# Nanobody replacements against a bacterial SH3 domain-containing protein

The target was a bacterial SH3 domain-containing protein: MRIVTKVLVATASAAGLALGAPAQAVVPPEHAVIVCQSASFYANYDSSSGPTGLIRVLGYGNKVGHTRGAHPVYNGWAATFDFGKGDWGYVRNECLGGYGSW

The starting nanobody, numbered sequentially along its chain: EVQLVESGGGLVQPGRSLTLSCAASLFTVSQYFMGWYRQAPGKQRELVAAIFEEMIFYADSVKGRFTISRDNAKNSIYLQMNSLRPEDTALYYCAAKDLRATRTYWGQGTQVTVSS

Computed backbone of the complex, before any changes:
């Protein structure tokens, strides 16, 4: 798999700032694995209630992606891409390890 | 408000091809995780293909048959579906994810039916 990282400068939309945020750089997920026996994988994170919308439970060794310092971690819940069955979701940050192992 | 509009679904015979389109308004597709999802009756919605920056993902079941692409001038994404099988029958959704706001925007879906 060939990943070409582009650094995008955040810019305001040319059509004005109608609640559209300036462009954020889209950083590819760094390869990692689930290091917990089971890791709940939630669709959303809400600042008042925490993670919501359970998608599935990820098992030990599940190939995932999270770029430390670039992808958000909210109260210990890390935005993570599941390379197994796909999609972005949130898992406990301590369940991420083995960075670069694949 | 943000809208995603899918088109291109239909009834086709096995082995044929279809191209799905998704036009976005009020946000720029190149700045979001953009995905095609599908849901067959009685099954959970699943990610089929996704594009963000230069990275592309395909579900194992569609690798080599489906191709996702992005046209920034038309603010659209596409799903080229080749060698269609009855198992590809589903309602196909376009989605955009904003990781910072933890929000997913969904289209209404376009039906793909593969039947002999």
């Amino acid at each position: 798999m060939r990943i070409v990282t582009k650094v995008l400068v955040a810019t305001a939309s040319a059509a004005g700032l109608a609640l559209g945020a300036p462009a954020q750089a889209v950083v590819p997920p760094e390869h990692a694995v689930i290091v917990c026996q089971s890791a709940s994988f939630y669709a959303n994170y809400d600042s008042s209630s925490g993670p919501t919308g359970l998608i599935r439970v990820l098992g030990y060794g599940n190939k995932v992606g999270h770029t430390r310092g670039a992808h958000p971690v909210y109260n210990g819940w890390a935005a993570t891409f599941d390379f197994g069955k796909g999609d972005w979701g949130y898992v406990r940050n301590e369940c991420l390890g083995g960075y670069g192992s694949w | 408000e943000v809208q995603l509009v899918e088109s291109g679904g239909g009834l086709v015979q096995p082995g044929r091809s279809l191209t799905l389109s998704c036009a976005a308004s009020l946000f720029t597709v190149s700045q979001y995780f953009m995905g095609w999802y599908r849901q067959a009756p009685g099954k959970q919605r699943e990610l089929v293909a996704a594009i963000f920056e230069e990275m592309i993902f395909y579900a194992d079941s569609v690798k080599g048959r489906f191709t996702i692409s992005r046209d920034n001038a038309k603010n659209s994404i596409y799903l080229q579906m080749n060698s269609l099988r009855p198992e590809d029958t589903a309602l196909y959704y376009c989605a955009a994810k904003d990781l910072r706001a933890t929000r997913t925007y969904w289209g209404q879906g376009t039906q793909v039916t593969v039947s002999s």

None of these binders was made or assayed, so all structures and binding outcomes are computed predictions.

## CDR3 and CDR2 around target W88 and F81

Round 1 tried L99V in the binder's CDR3, where leucine rested against target W88 and hydrogen-bonded through its backbone to target Y90. Predicted affinity was essentially unaltered, so the starting design remained the running best. Valine only grazed target H71 and W88, and the Y90 bond was gone, suggesting that the leucine's contacts contributed little in this design.

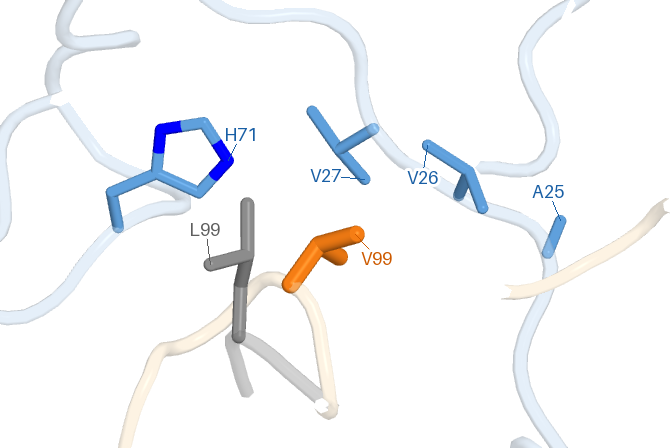
L99V near target A25, V26, V27 and H71, with the old binder laid onto the new pose, the old side chain gray, the new one orange and target residues blue. Only one of the repeated predictions is pictured each time, with dashes for its possible hydrogen bonds; the text goes by what most predictions agree on, which may be fewer bonds.

Round 2 tried K97S, also in CDR3. The lysine formed a salt bridge with target D87 and a hydrogen bond to the backbone of target W88. Following K97S, the target was predicted to be bound far worse than by the running best. No reliable binding pose emerged. Serine is short and uncharged, and probably could not reach the lysine's partners.

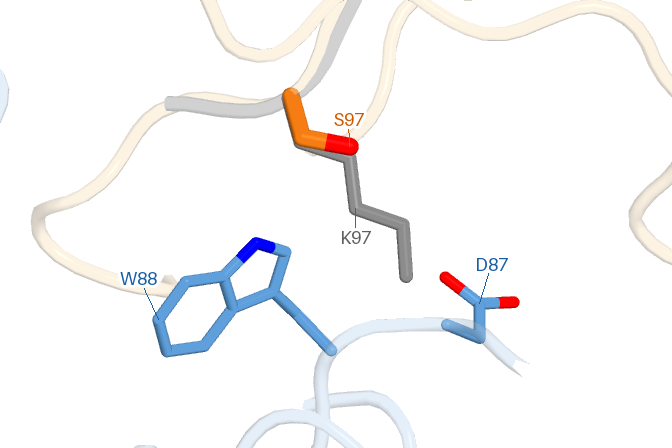
K97S laid onto the earlier pose, beside target D87 and W88.

Round 3, K97N, put an amide in place of the same lysine facing target D87 and W88. In the calculations, it appeared to compromise binding severely. The complex could not be modelled with confidence. Asparagine can donate hydrogen bonds, but that was apparently insufficient without lysine's length or charge.

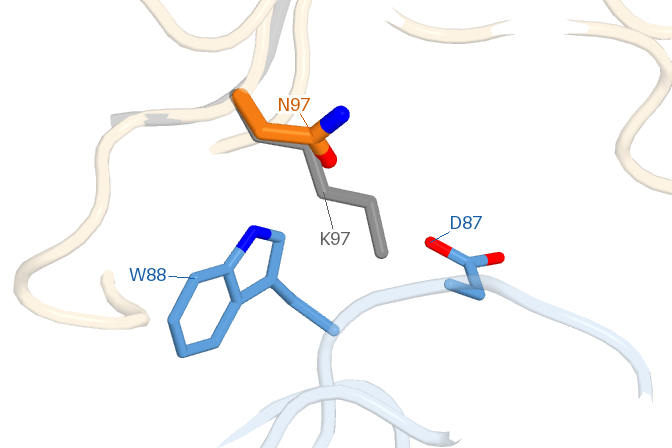
K97N on the earlier pose, with target D87 and W88.

Round 4 moved to CDR2 with F57L. The phenylalanine lay against target F81, K85 and G86. The predicted binding outlook was strongly negative, and the binder's placement was uncertain. Leucine preserves hydrophobicity, so the missing feature may have been the flat ring, which can lie against both another aromatic and the exposed backbone at a glycine.

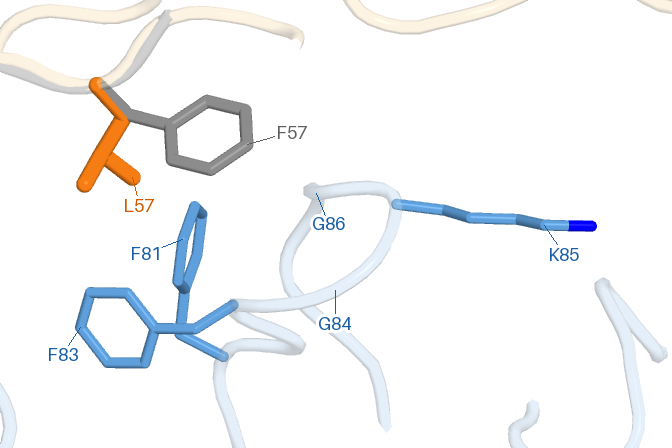
F57L on the earlier pose, with target F81 and F83 through G86.

Round 5 tried F57V, exchanging that ring on target F81, K85 and G86 for a small branched side chain. This binder was predicted to underperform the running best by a wide margin. There was no dependable pose to inspect, but valine would presumably cover much less of the patch.

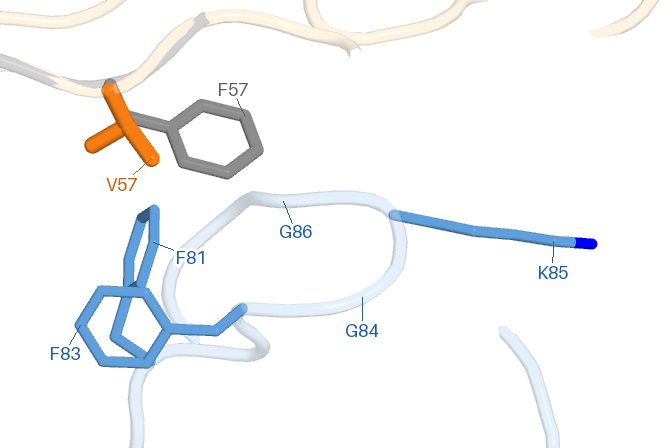
F57V on the earlier pose, near target F81, K85 and G86.

Round 6 returned to the binder lysine that bonded to target D87 and W88, with K97H. Predicted affinity was compromised, though less drastically than with serine or asparagine. Again the pose was unresolved, leaving the milder loss unexplained. Histidine is shorter than lysine and mostly uncharged at neutral pH, which may have made it an incomplete substitute.

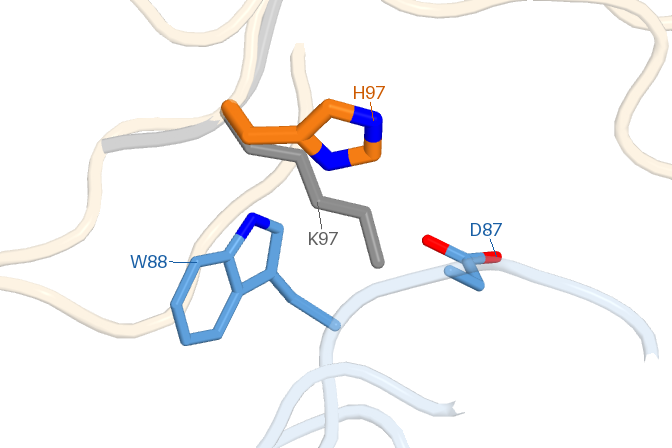
K97H on the earlier pose, next to target D87 and W88.

Round 7 reversed a charge in CDR2 with E53R, where glutamate touched target L8 and V26. Following this replacement, the target was expected to be bound about as well as by the running best, and E53 was retained. The binder adopted a different pose, with arginine hydrogen-bonding to target N44 and Y90. Those bonds belonged to another arrangement, so they could not be read as additions to the original interface.

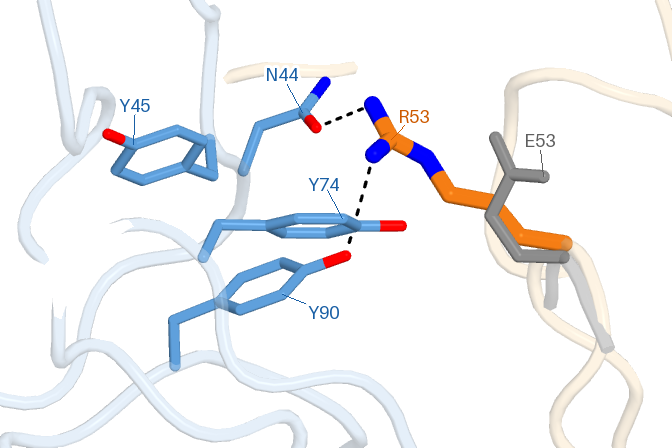
E53R with the old binder laid onto the new pose, near target N44, Y45, Y74 and Y90.

Round 8 tried F57T at the CDR2 ring covering target F81, K85 and G86. In the modelling, it appeared to weaken binding greatly, and no trustworthy pose was found. Threonine is small and partly polar, probably a poor match for a surface that had accommodated a broad nonpolar face.

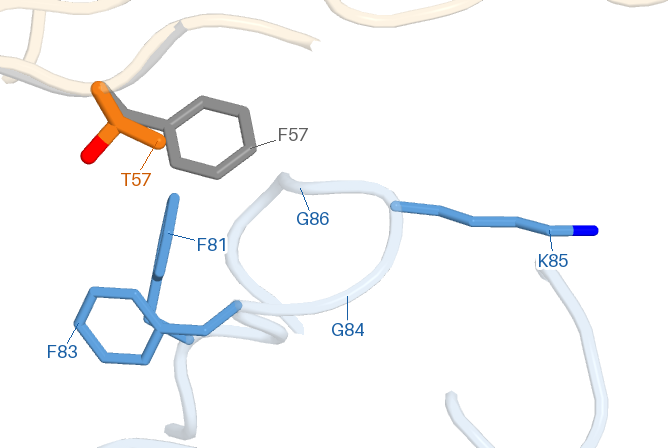
F57T on the earlier pose, with target F81 and F83 through G86.

Round 9, F57I, offered the same target residues a larger aliphatic side chain. The computed binding outlook was strongly negative. Its contacts could not be assigned reliably, but with leucine and isoleucine both faring badly, hydrophobicity alone seemed unable to stand in for the ring.

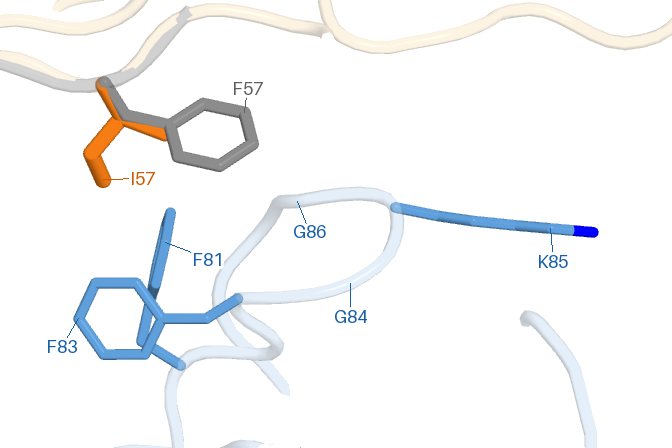
F57I on the earlier pose, beside target F81, K85 and G86.

Round 10 tried K97T in CDR3, replacing the lysine that reached target D87 and W88. The variant was predicted to fall far short of the running best, still the starting design. It had no well-defined pose. Like serine, threonine likely held its polar group too close to the binder's backbone to do the lysine's job.

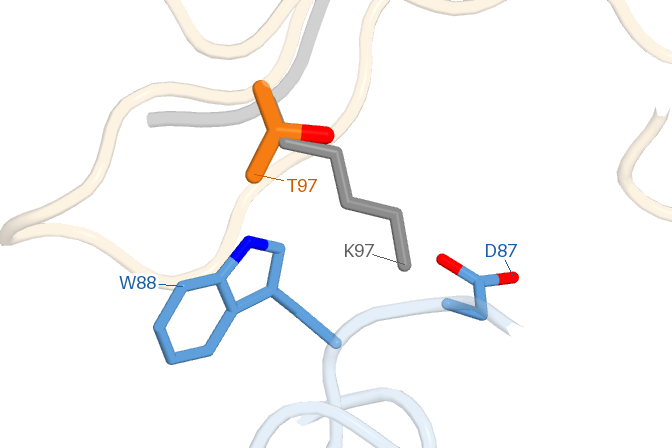
K97T on the earlier pose, with target D87 and W88.

## Target tyrosines and the A23 to P29 loop

Round 11 tried T102F in CDR3. The threonine hydrogen-bonded to the backbone of target Y45 and sat against target Y45, Y74 and Y90. Modelled affinity was about unaltered, and the replacement was not kept. The pose shifted, leaving phenylalanine just brushing target N44 and Y90. Binder F52 lost target V26 and W88, and binder R100 lost its backbone bond to target Y74. The contacts did not explain why these losses cost so little.

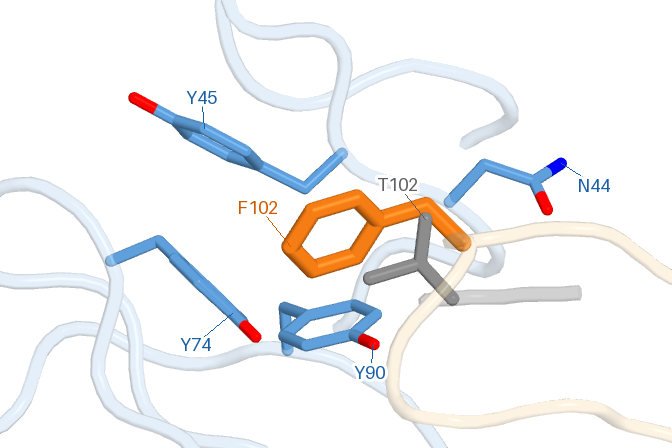
T102F among target N44, Y45, Y74 and Y90.

Round 12 tried Q31V in CDR1, where glutamine leaned on target A23. With Q31V, the target was predicted to be bound about as well as before, so the running best stood. Valine made only glancing contact with target V26, consistent with a peripheral position that contributed little.

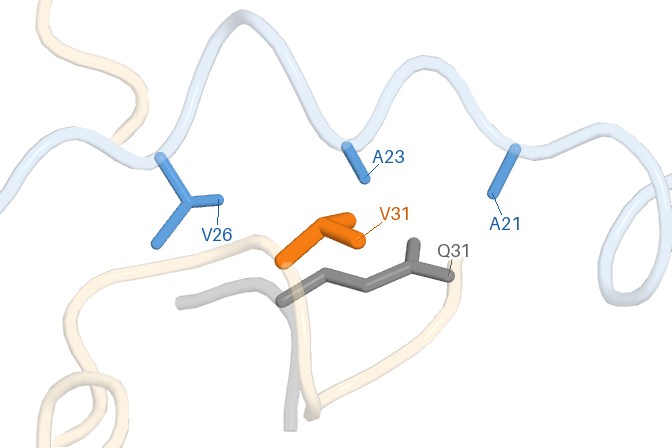
Q31V near target A21, A23 and V26.

Round 13 tried M55I in CDR2, where methionine contacted target P29 and F83. The replacement appeared neutral for computed binding and was not carried forward. Isoleucine settled against target P28 and P29, plausibly trading one nonpolar contact for another of similar value.

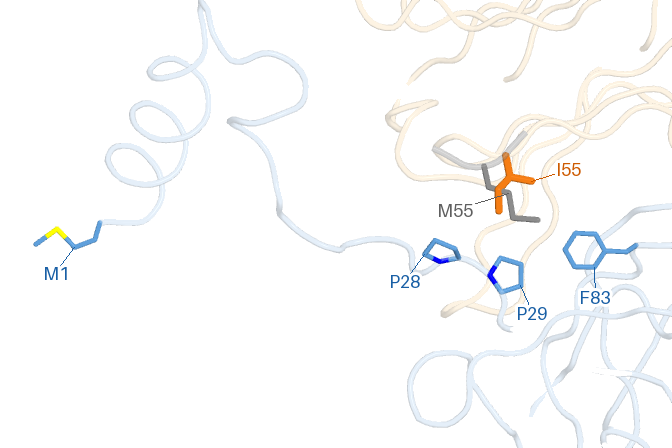
M55I with target M1, P28, P29 and F83.

Round 14 tried T102R at the CDR3 threonine among target Y45, Y74 and Y90. The predicted binding outlook was strongly positive, and this became the running best. Arginine kept a hydrogen bond to the target Y45 backbone and lay against Y74, while binder L99 gained contact with target P72. Unlike phenylalanine, arginine combines a flat group with hydrogen-bond donors on a flexible chain, which may have suited this site. Still, the modest contact changes did not fully explain so large a gain.

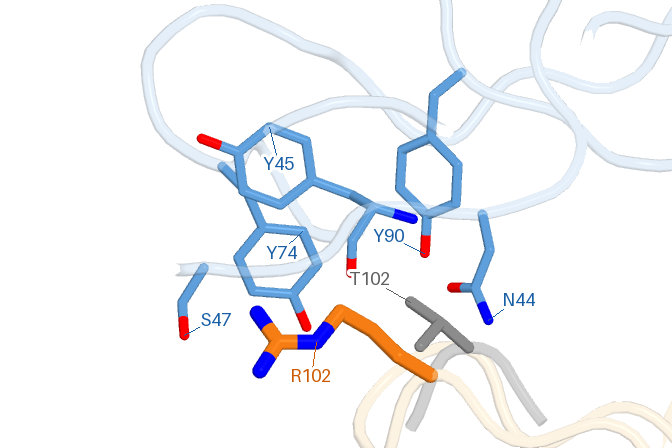
T102R with target N44, Y45, S47, Y74 and Y90.

## The surface spanning target V26, F81 and W88

Round 15 applied F57L to the design carrying T102R, replacing the CDR2 ring that had originally covered target F81, K85 and G86. This binder was predicted to underperform the running best badly, and it could not be placed with confidence. The arginine in CDR3 apparently did not relieve the need for the ring.

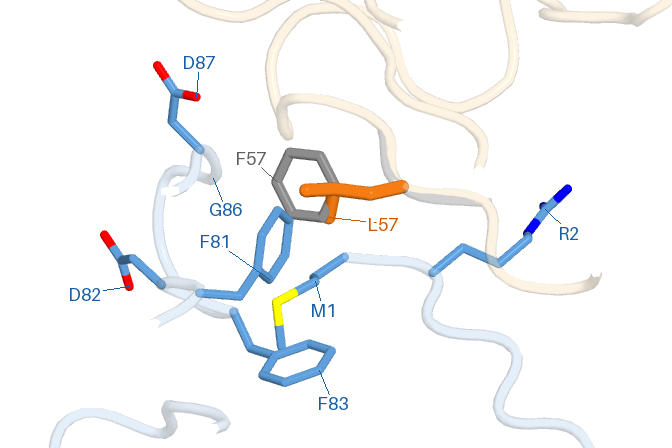
F57L laid onto the earlier design's pose, near target F81, D82, F83, G86 and D87.

Round 16 tried F52I in CDR2, where phenylalanine touched target P29 in the running best. Predicted affinity improved, and F52I was carried forward with T102R. The pose shifted, and isoleucine nestled against target P28, P29 and F81, suggesting that a compact branched side chain fitted better here than a ring. Binder R102 gained a hydrogen bond to target S47. Meanwhile, binder F57 lost contact with target K85, and binder K97 lost its salt bridge to target D87, so that bridge seemed dispensable in this pose.

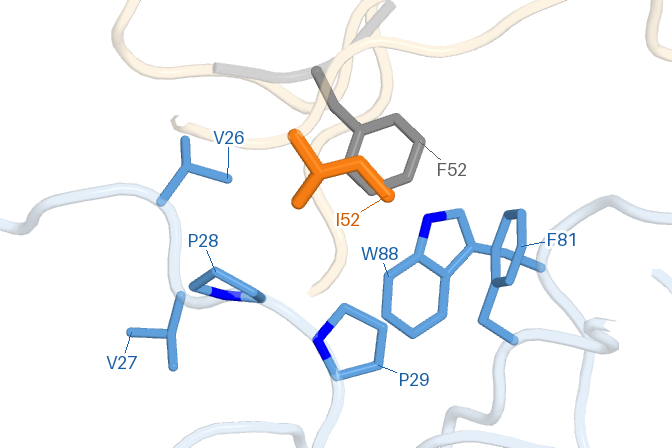
F52I with target V26 through P29, F81 and W88.

Round 17 tried F33Y in CDR1, where the ring now rested on target V26 and W88. Following F33Y, the target was predicted to be bound better than by the running best, and the replacement was kept. Tyrosine preserved that packing and added hydrogen bonds to target H71 and the backbone of target V27. Elsewhere, binder S30 gained a backbone-to-backbone bond with target V26, and binder A50 met target F81. The hydroxyl probably helped by engaging nearby polar groups without sacrificing the ring's fit.

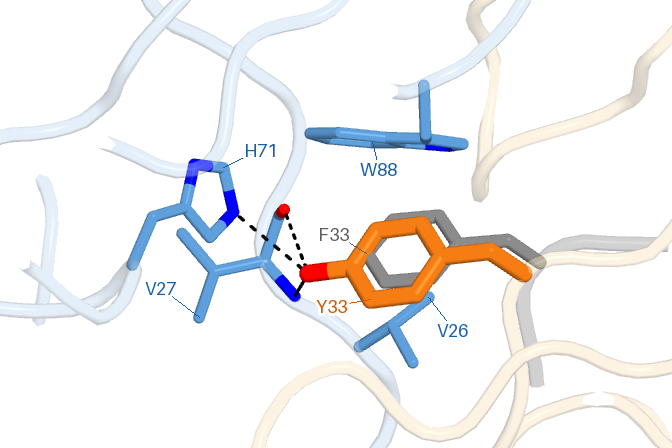
F33Y among target V26, V27, H71 and W88.

Round 18 tried K97Y on this design, in which the CDR3 lysine simply lay against target W88. In the calculations, it appeared to compromise binding severely. The pose moved and tyrosine contacted target F81 instead. Binder S30 lost its bond to target V26, and the binder's framework Y37 lost both its hydrogen bond and its packing with target D87. The bulky ring may have displaced the binder enough to disrupt those contacts.

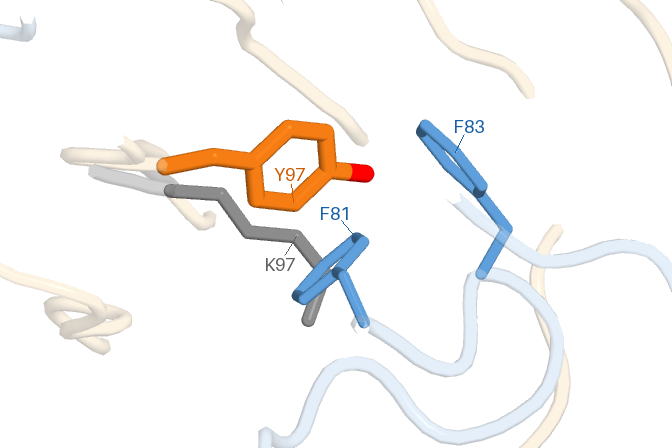
K97Y with the old binder laid onto the new pose, beside target F81 and F83.

Round 19 tried K97I, a nonpolar replacement for the same lysine on target W88. The modelled binding outlook was strongly negative, and lysine stayed. Isoleucine touched target F81 and W88 in a shifted pose. Binder Y37 gained a hydrogen bond to the target G86 backbone but lost its hold on D87, and binder S30 again lost its bond to target V26. Touching W88 was evidently not enough. Lysine's flexible length, and perhaps its charge near D87, may have helped seat the binder.

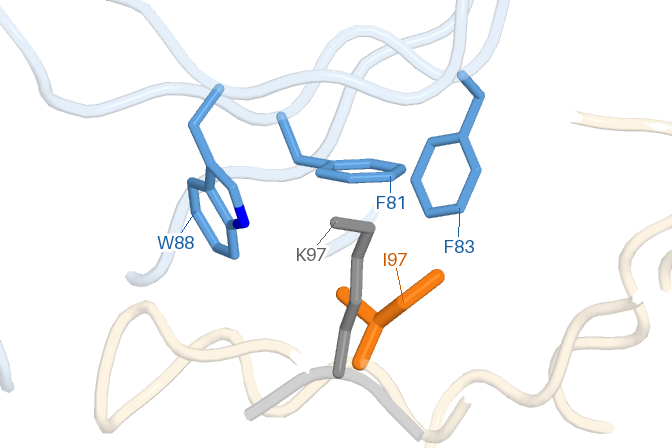
K97I with the old binder laid onto the new pose, near target F81, F83 and W88.

## The interface as a whole

The overall best design was F33Y+F52I+T102R, predicted to bind far better than the start and with a confidently modelled interface: EVQLVESGGGLVQPGRSLTLSCAASLFTVSQYYMGWYRQAPGKQRELVAAIIEEMIFYADSVKGRFTISRDNAKNSIYLQMNSLRPEDTALYYCAAKDLRARRTYWGQGTQVTVSS

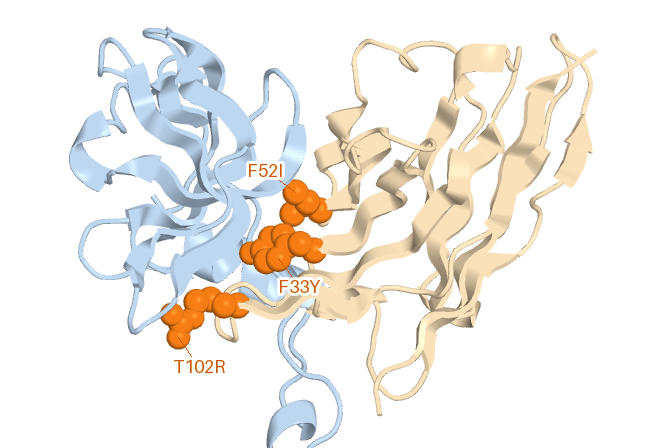
The whole final complex, with the target pale blue, the binder pale orange and the side chains changed by F33Y+F52I+T102R as orange spheres.

The predictions favored a binder that covered target F81 and W88 and made hydrogen bonds to the surrounding residues, often to their backbone. Binder positions 57 and 97 were the least forgiving of those tested. Position 57 favored phenylalanine, finally resting on target F81, F83 and G86, although no other aromatic was tried. Position 97 favored lysine beside target W88, even once its salt bridge was gone.

The largest predicted gain came from arginine at binder position 102, a long hydrogen-bond donor reaching target Y45, S47 and Y74. Binder position 52 favored a branched aliphatic side chain against target P28 and P29, and position 33 favored tyrosine, with its ring on target V26 and W88 and hydrogen bonds to V27 and H71. The binder's framework Y37 and L47 also met target D87, but were never varied.

The predictions argued against aliphatic or small polar residues at binder position 57, and against shorter, branched or aromatic substitutes for K97. The single replacements tried at binder positions 31, 53, 55 and 99 made little difference. Side-chain shape had to be judged site by site: exchanging phenylalanine for isoleucine improved predicted binding at position 52 and greatly weakened it at position 57.